# Tuning a minibinder against 2-hydroxyacyl-CoA dehydratase

The surface this binder covers is mostly helical, with a patch of small and aliphatic side chains bordered by arginines, glutamines and acidic residues. It belongs to a 2-hydroxyacyl-CoA dehydratase from Gammaproteobacteria, possibly just one domain of the protein. The 92-residue minibinder meets it with its second and third helices and the loop between them.

Target sequence: MRFHQVKELVTWAADFHRQLADQYQRLADQASNERQKMALAYLAQRETKQGQELASYLAENGDHAAVLETWFDDPADFPHAPVVGRLPEGLDGGEVQDVLATALATHRTLQDLYEHRAERAGAAHEEEFFTSLAAEHRAEVRRIVRDLQRLEAY

Starting binder: MSLKERIAQALSELYQVALRDISPLRAEAIIQFVEAVISEEEIPEEDVEDAIKLIKSMVSDPEVLEEAIRVLYRIVRLQRRLRREERRARRQ

Structure prediction before any mutation:
Amino acid sequence: MRFHQVKELVTWAADFHRQLADQYQRLADQASNERQKMALAYLAQRETKQGQELASYLAENGDHAAVLETWFDDPADFPHAPVVGRLPEGLDGGEVQDVLATALATHRTLQDLYEHRAERAGAAHEEEFFTSLAAEHRAEVRRIVRDLQRLEAY
Amino acid sequence: MSLKERIAQALSELYQVALRDISPLRAEAIIQFVEAVISEEEIPEEDVEDAIKLIKSMVSDPEVLEEAIRVLYRIVRLQRRLRREERRARRQ
């Protein structure tokens, strides 16, 4: 996996979230367990929102414009690329805990990618941008767990 | 051993304790969530309660559950101490 500029990574990440949303929705359409179906549909909604937020950074003319044009010093220094094709086509066991565990495992690589770029940033604006993305991702992880636990309680 | 190293060791311990009863996929989910909780400047009690609920939902063996929660509380205490020391250092 190679990125030459920050905007290429953000474009890829927005598309990654969109592909996850599509996969979660397909799994939701196939699920026979009502709680699992609700959990998968919720995850599809969250992934769609995350992808749209990243896409909005690319479309906006402002706070992120300079960092998006920034060039990486090593376009191959991205060892933890997520693989969307690793999502199971179905969920074994039919439990919400397994849907949740899958969601968290899928996001681990993206979290590591943002943290890696923050550590490797050569300029303060790059560091701040990826630190912010990592923090937003950690907040999203906390939100997903809380919301899915509420779904299980019902 | 530094507070950061002690926290890393305790996270590894939590993972190994969880593996005694649950799959690696579920154990990893617990660790990722705990890491997200302790990464903030402040750790609200609500977030600690969410971590406990997550562990209870995934771990069924009573002895493993008790030990996992004990390790979780230790991680939280160490992280809160680390944050206090970092704040003190910034004021100096």

All structures and binding outcomes here are computed predictions, with no experiments behind them. Each design puts a single mutation into the current lead, meaning the best binder so far, and is judged against it.

## Helix 2 and the adjoining loop

The first design changes binder alanine 36 to glycine. This helix 2 alanine rests against target Arg138 and Val141, and its backbone hydrogen bonds to Arg142. Here is the call: predicted binding is down, so the starting binder remains the lead. Glycine keeps the backbone bond but loses the packing. Binder Ala29 and Gln32 also lose contact with target Leu104, although new contacts appear elsewhere. The methyl group probably both fills space and steadies the helix.

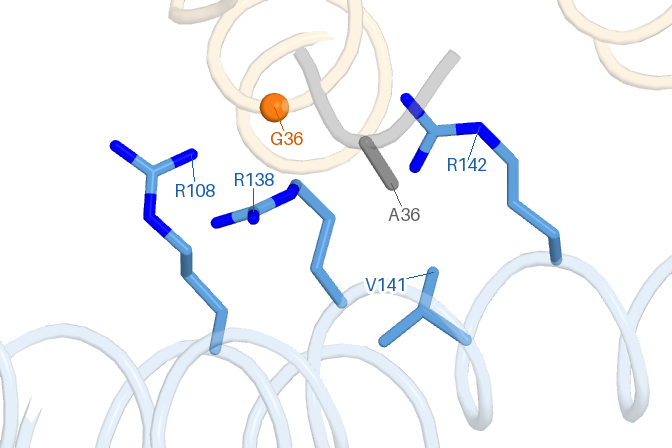
Alanine 36 to glycine, with the old residue in gray, the new one in orange, and target Arg108, Arg138, Val141 and Arg142 in blue. The close-ups each come from a single predicted structure, whose polar contacts are dashed; a bond that most other predictions lack is treated as absent in the text.

A change is made in the binder's loop: glutamate 40 to glutamine. The glutamate lies against target Arg142 and forms a salt bridge with it. The predicted outcome is a large improvement, and this design becomes the current lead. Gln40 still lies against Arg142, but without the salt bridge, so the contacts do not explain the gain. One possibility is that a neutral amide costs less to shield from water than a carboxylate.

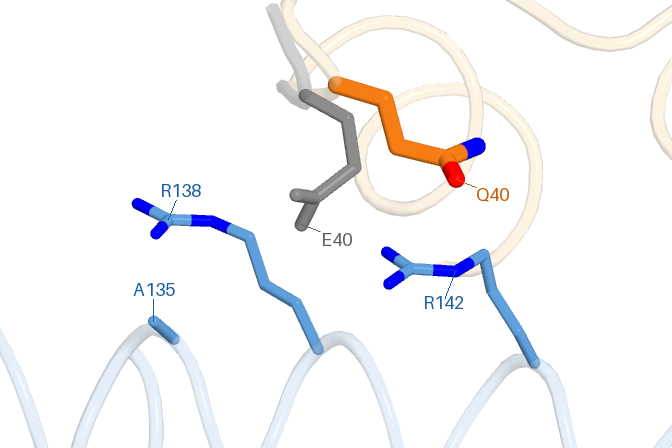
Glutamate 40 to glutamine, shown with target Ala135, Arg138 and Arg142.

Next is arginine 26 to histidine, at a helix 2 position that forms salt bridges with target Glu95 and Asp98. When this mutation enters the current lead, modelled binding is essentially unchanged, and Arg26 stays. The histidine hydrogen bonds to Asp98 and leans on target Ala101, which may make up for the lost charge pairing.

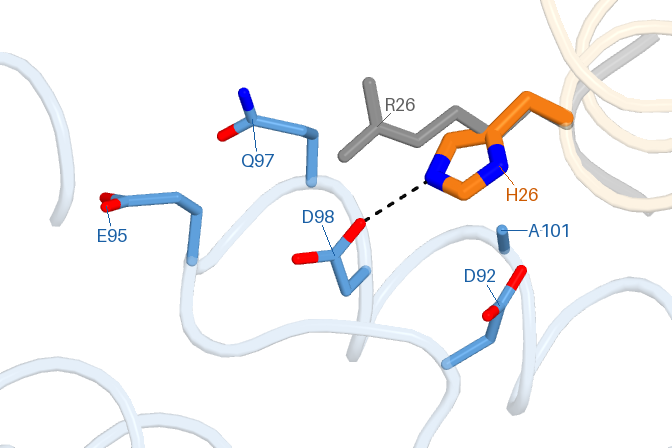
Arginine 26 to histidine, near target Glu95, Asp98 and Ala101.

Further along helix 2 comes glutamine 32 to isoleucine. In the current lead, the glutamine sits against target Arg108. The prediction for this mutation is favorable, and the new lead carries both Ile32 and Gln40. The isoleucine keeps the Arg108 contact and also reaches target Leu104, Ala105 and Val141, while binder Ala29 loses touch with Leu104. A compact, branched side chain seems to fit this largely nonpolar patch better than a flexible amide.

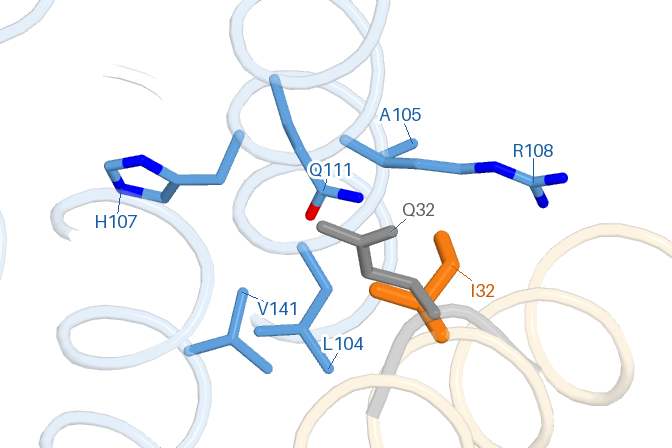
Glutamine 32 to isoleucine, among target Leu104, Ala105, Arg108 and Val141.

Glutamate 35 to alanine shortens a helix 2 side chain that only grazes target Arg108. There is reason to expect binding that is neither stronger nor weaker, so Glu35 is retained. Alanine grazes Arg108 as well, suggesting that the charge here contributes little.

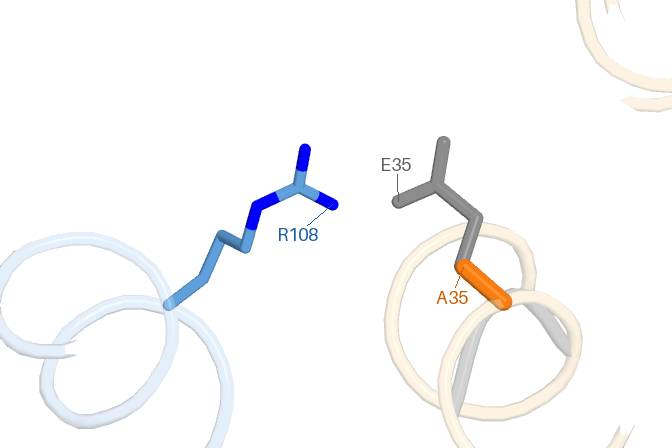
Glutamate 35 to alanine, beside target Arg108.

Isoleucine 32 to threonine revisits the binder residue that contacts target Leu104, Ala105, Arg108 and Val141. This variant is predicted to bind on par with the current lead, which keeps Ile32. Threonine holds those contacts apart from Ala105, and binder Ala29 regains Leu104. Both isoleucine and threonine branch at the beta carbon, so shape may matter more here than being entirely nonpolar.

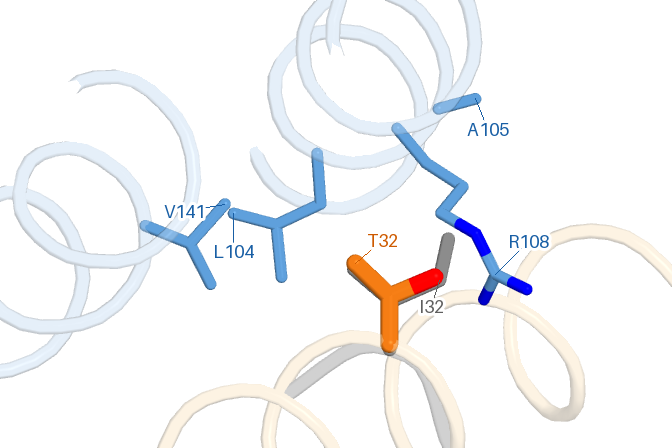
Isoleucine 32 to threonine, with target Leu104, Ala105, Arg108 and Val141.

## Around target Ala101 and Arg108

Leucine 25 to alanine trims a helix 2 residue that rests on target Ala101. The call for predicted binding is flat, and Leu25 stays. Alanine hardly reaches Ala101, so the leucine's contact is probably a minor part of the interface.

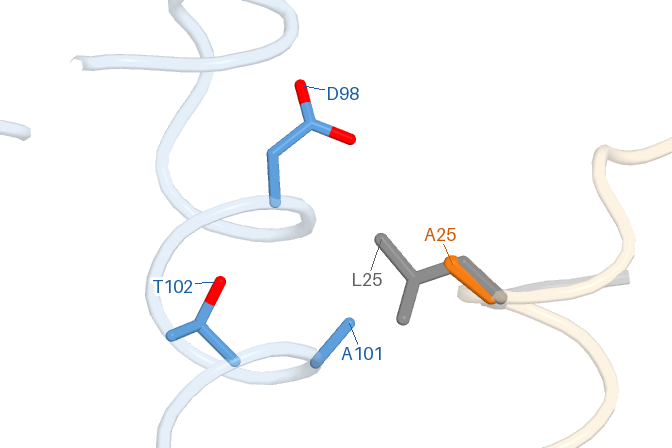
Leucine 25 to alanine, facing target Asp98, Ala101 and Thr102.

One helical turn along, the binder receives alanine 29 to leucine. This alanine also sits against target Ala101. The computed outcome is a steep decline in binding, and the lead keeps Ala29. Leucine contacts target Leu100, Ala101 and Leu104. Elsewhere, binder Phe33 comes away from target Val141, and binder Ser39 settles against target Arg138. The likely explanation is that the bulkier side chain acts as a wedge and changes how the helix sits. A residue can touch more of the target while spoiling the fit of its neighbors.

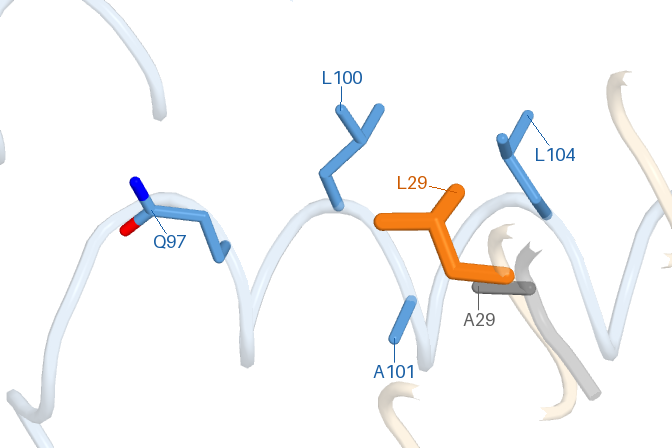
Alanine 29 to leucine, with target Gln97, Leu100, Ala101 and Leu104.

The next design has glutamate 28 to aspartate. This helix 2 glutamate pairs with target Arg108 in the starting binder but has no consistent partner in the current lead. With the mutation in place, predicted binding is much the same, and Glu28 remains. Aspartate finds no lasting contact either, so there is presumably little at stake.

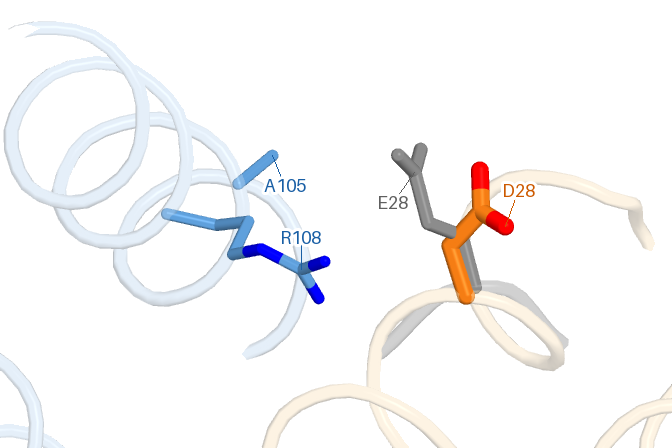
Glutamate 28 to aspartate, shown with target Ala105 and Arg108.

## From the end of helix 2 into helix 3

Serine 39 to glutamate alters the end of binder helix 2, where the serine just brushes target Arg138 and Arg142. The prediction is no real effect on binding, so Ser39 stays. Glutamate lies along Arg138 and forms salt bridges with both arginines. Surface charge pairs often repay little more than the cost of displacing water and fixing flexible side chains, which may be the case here.

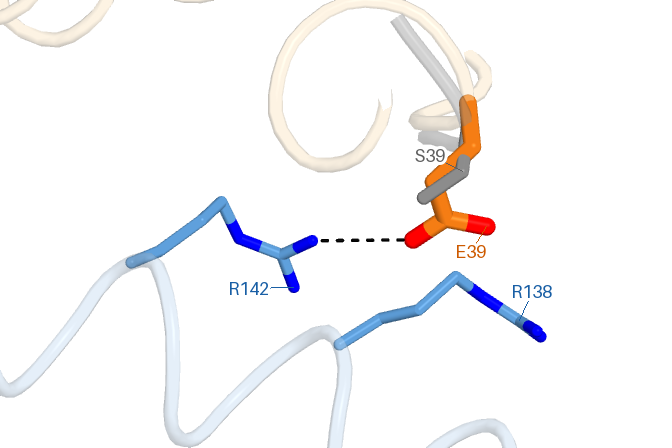
Serine 39 to glutamate, next to target Arg138 and Arg142.

On binder helix 3, serine 57 to asparagine replaces a residue in faint contact with target Gln97. Binding is expected to be neither stronger nor weaker, and the mutation is not carried forward. Asparagine rests against target Tyr154, and a backbone hydrogen bond appears between binder Leu54 and target Gln149. These additions may be too peripheral to matter.

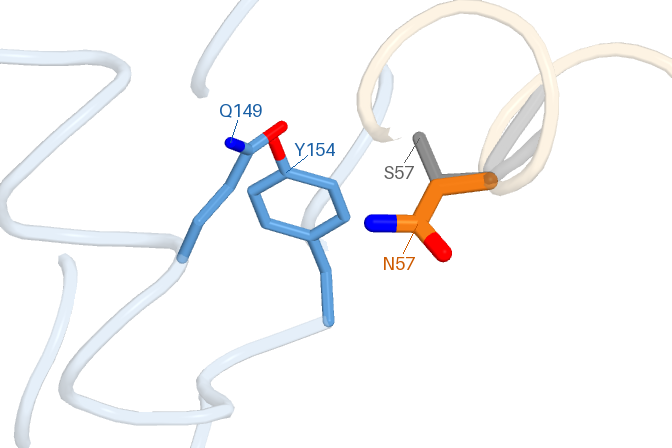
Serine 57 to asparagine, with target Gln149 and Tyr154.

Aspartate 50 to serine removes a charge from helix 3. The aspartate packs against target Arg146, forms a salt bridge with it, and has a backbone hydrogen bond with target Gln149. The variant is predicted to match the current lead, so Asp50 is kept. Serine retains the backbone bond and adds a hydrogen bond to Gln149, while binder Ser39 gains one to target Arg142. These may offset the loss of the Arg146 salt bridges from both this position and binder Glu46.

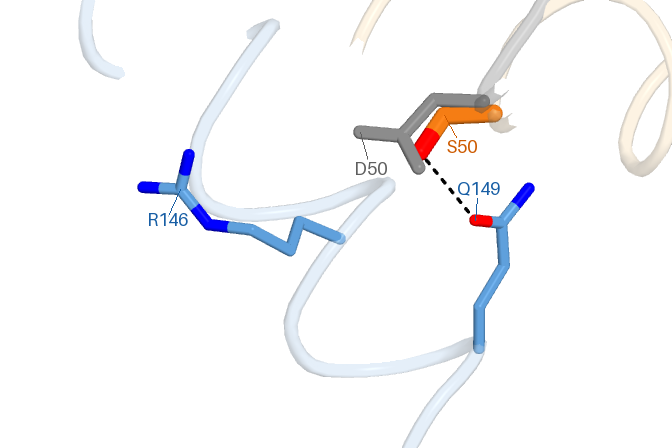
Aspartate 50 to serine, beside target Arg146 and Gln149.

## The start of helix 2

Leucine 25 to threonine puts a small polar residue where the binder's leucine meets target Ala101. Here the call is level predicted binding, and the lead is unchanged. Like alanine, threonine only skims Ala101, again suggesting that this contact is dispensable.

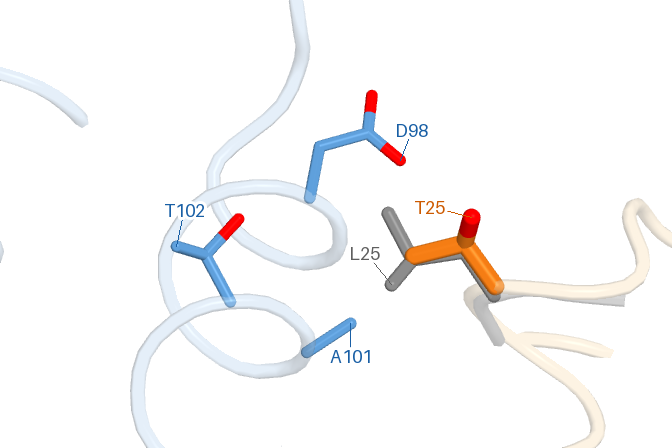
Leucine 25 to threonine, near target Asp98, Ala101 and Thr102.

Another mutation is made at the same contact with target Ala101: leucine 25 to glutamate. The modelled outcome is no appreciable change, and Leu25 remains. Glutamate makes only marginal contact with Ala101. With small, polar and charged replacements all tolerated, this position probably lies at the solvent-exposed rim.

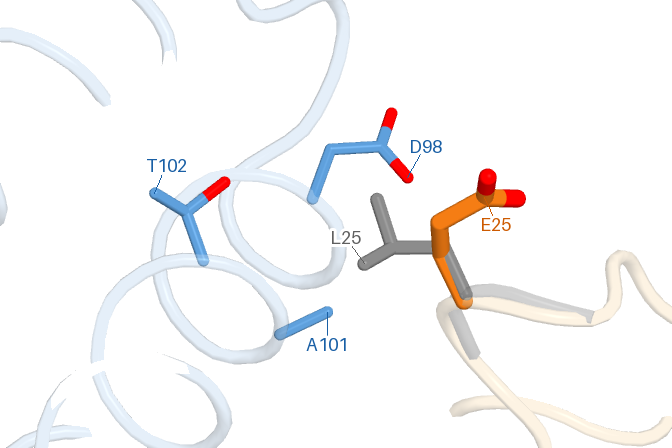
Leucine 25 to glutamate, shown with target Asp98, Ala101 and Thr102.

## Along helix 3

Lysine 53 to arginine changes a binder residue that lies against target Gln149. When it is introduced, predicted binding is left about where it was, and the lead keeps Lys53. Arginine hydrogen bonds to Gln149 in place of the packing contact, apparently an even trade.

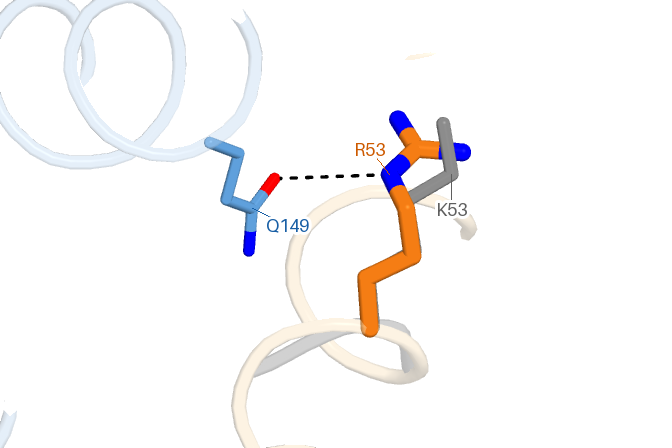
Lysine 53 to arginine, beside target Gln149.

Leucine 54 to phenylalanine enlarges a binder side chain that scarcely reaches target Leu100 and Gln149. The computed effect on binding is neutral, so Leu54 stays. The ring contacts target Leu100, Leu104, Val145 and Tyr154. There seems to be room for bulk here, but the contacts do not explain why the extra packing brings no gain.

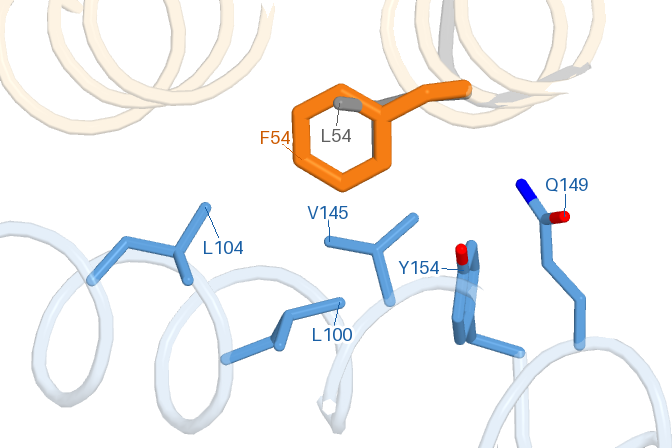
Leucine 54 to phenylalanine, among target Leu100, Leu104, Val145, Gln149 and Tyr154.

Aspartate 47 to glycine removes a binder side chain that forms a salt bridge with target Arg146. The expectation is neither stronger nor weaker binding, and Asp47 is retained. Glycine makes only slight contact with Arg146, while binder Ser39 picks up a hydrogen bond to target Arg142. Binder Glu46 and Asp50 still pair with Arg146, which probably makes this bridge redundant.

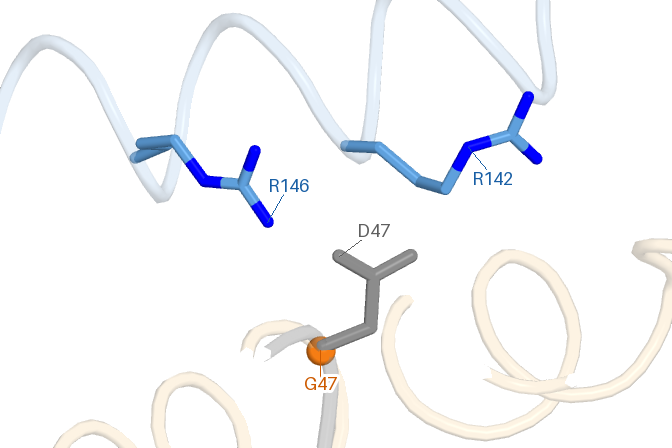
Aspartate 47 to glycine, with target Arg142 and Arg146.

Serine 57 to threonine adds a methyl group to a binder residue that lightly touches target Gln97. This variant is predicted to bind about as well as the current lead, which keeps Ser57. Threonine sits more fully against Gln97, but as with asparagine, added contact at this position appears to count for little.

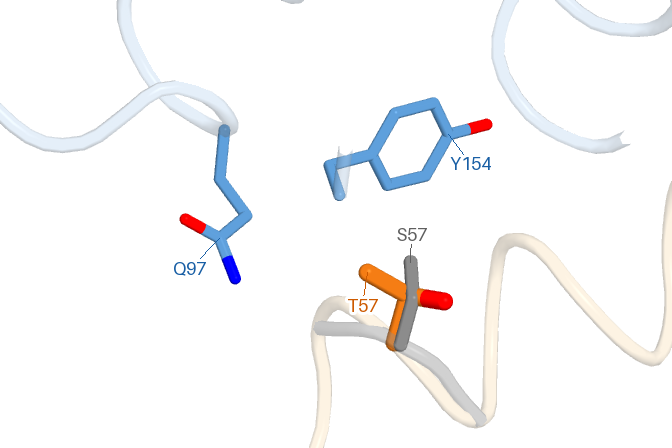
Serine 57 to threonine, shown with target Gln97 and Tyr154.

## The interface as a whole

The best design of the series carries glutamate 40 to glutamine and glutamine 32 to isoleucine. Its predicted binding is far better than that of the starting binder, and its interface is modelled with confidence.

Final binder: MSLKERIAQALSELYQVALRDISPLRAEAIIIFVEAVISQEEIPEEDVEDAIKLIKSMVSDPEVLEEAIRVLYRIVRLQRRLRREERRARRQ

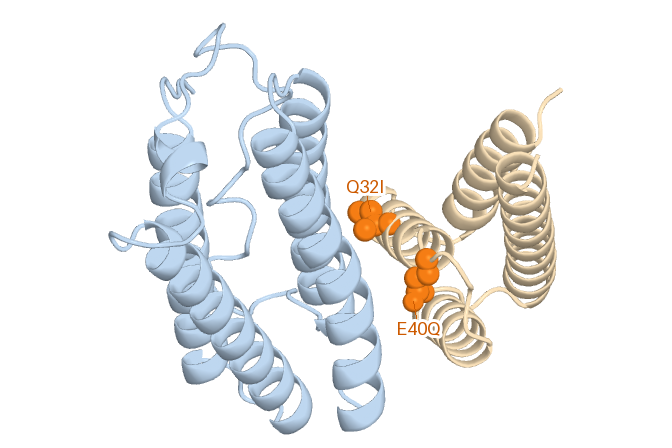
The whole final complex, with the target in pale blue, the binder in pale orange, and the changed side chains Ile32 and Gln40 as orange spheres.

The predictions favor a binder whose second helix fits closely over target Ala101, Leu104, Ala105, Val141 and Val145. That means alanine at binder positions 29 and 36 and a beta-branched residue at 32, where threonine does about as well as isoleucine. Binder Phe33 covers target Val141, Arg142 and Val145, although no mutation tests its contribution. At binder position 40, neutral glutamine is strongly preferred to glutamate, even beside an arginine.

Binder positions 25, 26, 28, 35, 39, 47, 50, 53, 54 and 57 each tolerate the replacements tried, one at a time. The acidic residues facing target Arg146 appear to cover for one another, so removing them together may be a different matter.

The things to avoid, going by these predictions, are bulk at binder position 29, glycine at 36 and a negative charge at 40. Extra salt bridges to target Arg138 and Arg142 offer no predicted benefit, so give priority to a snug helix 2 and a neutral side chain just beyond it.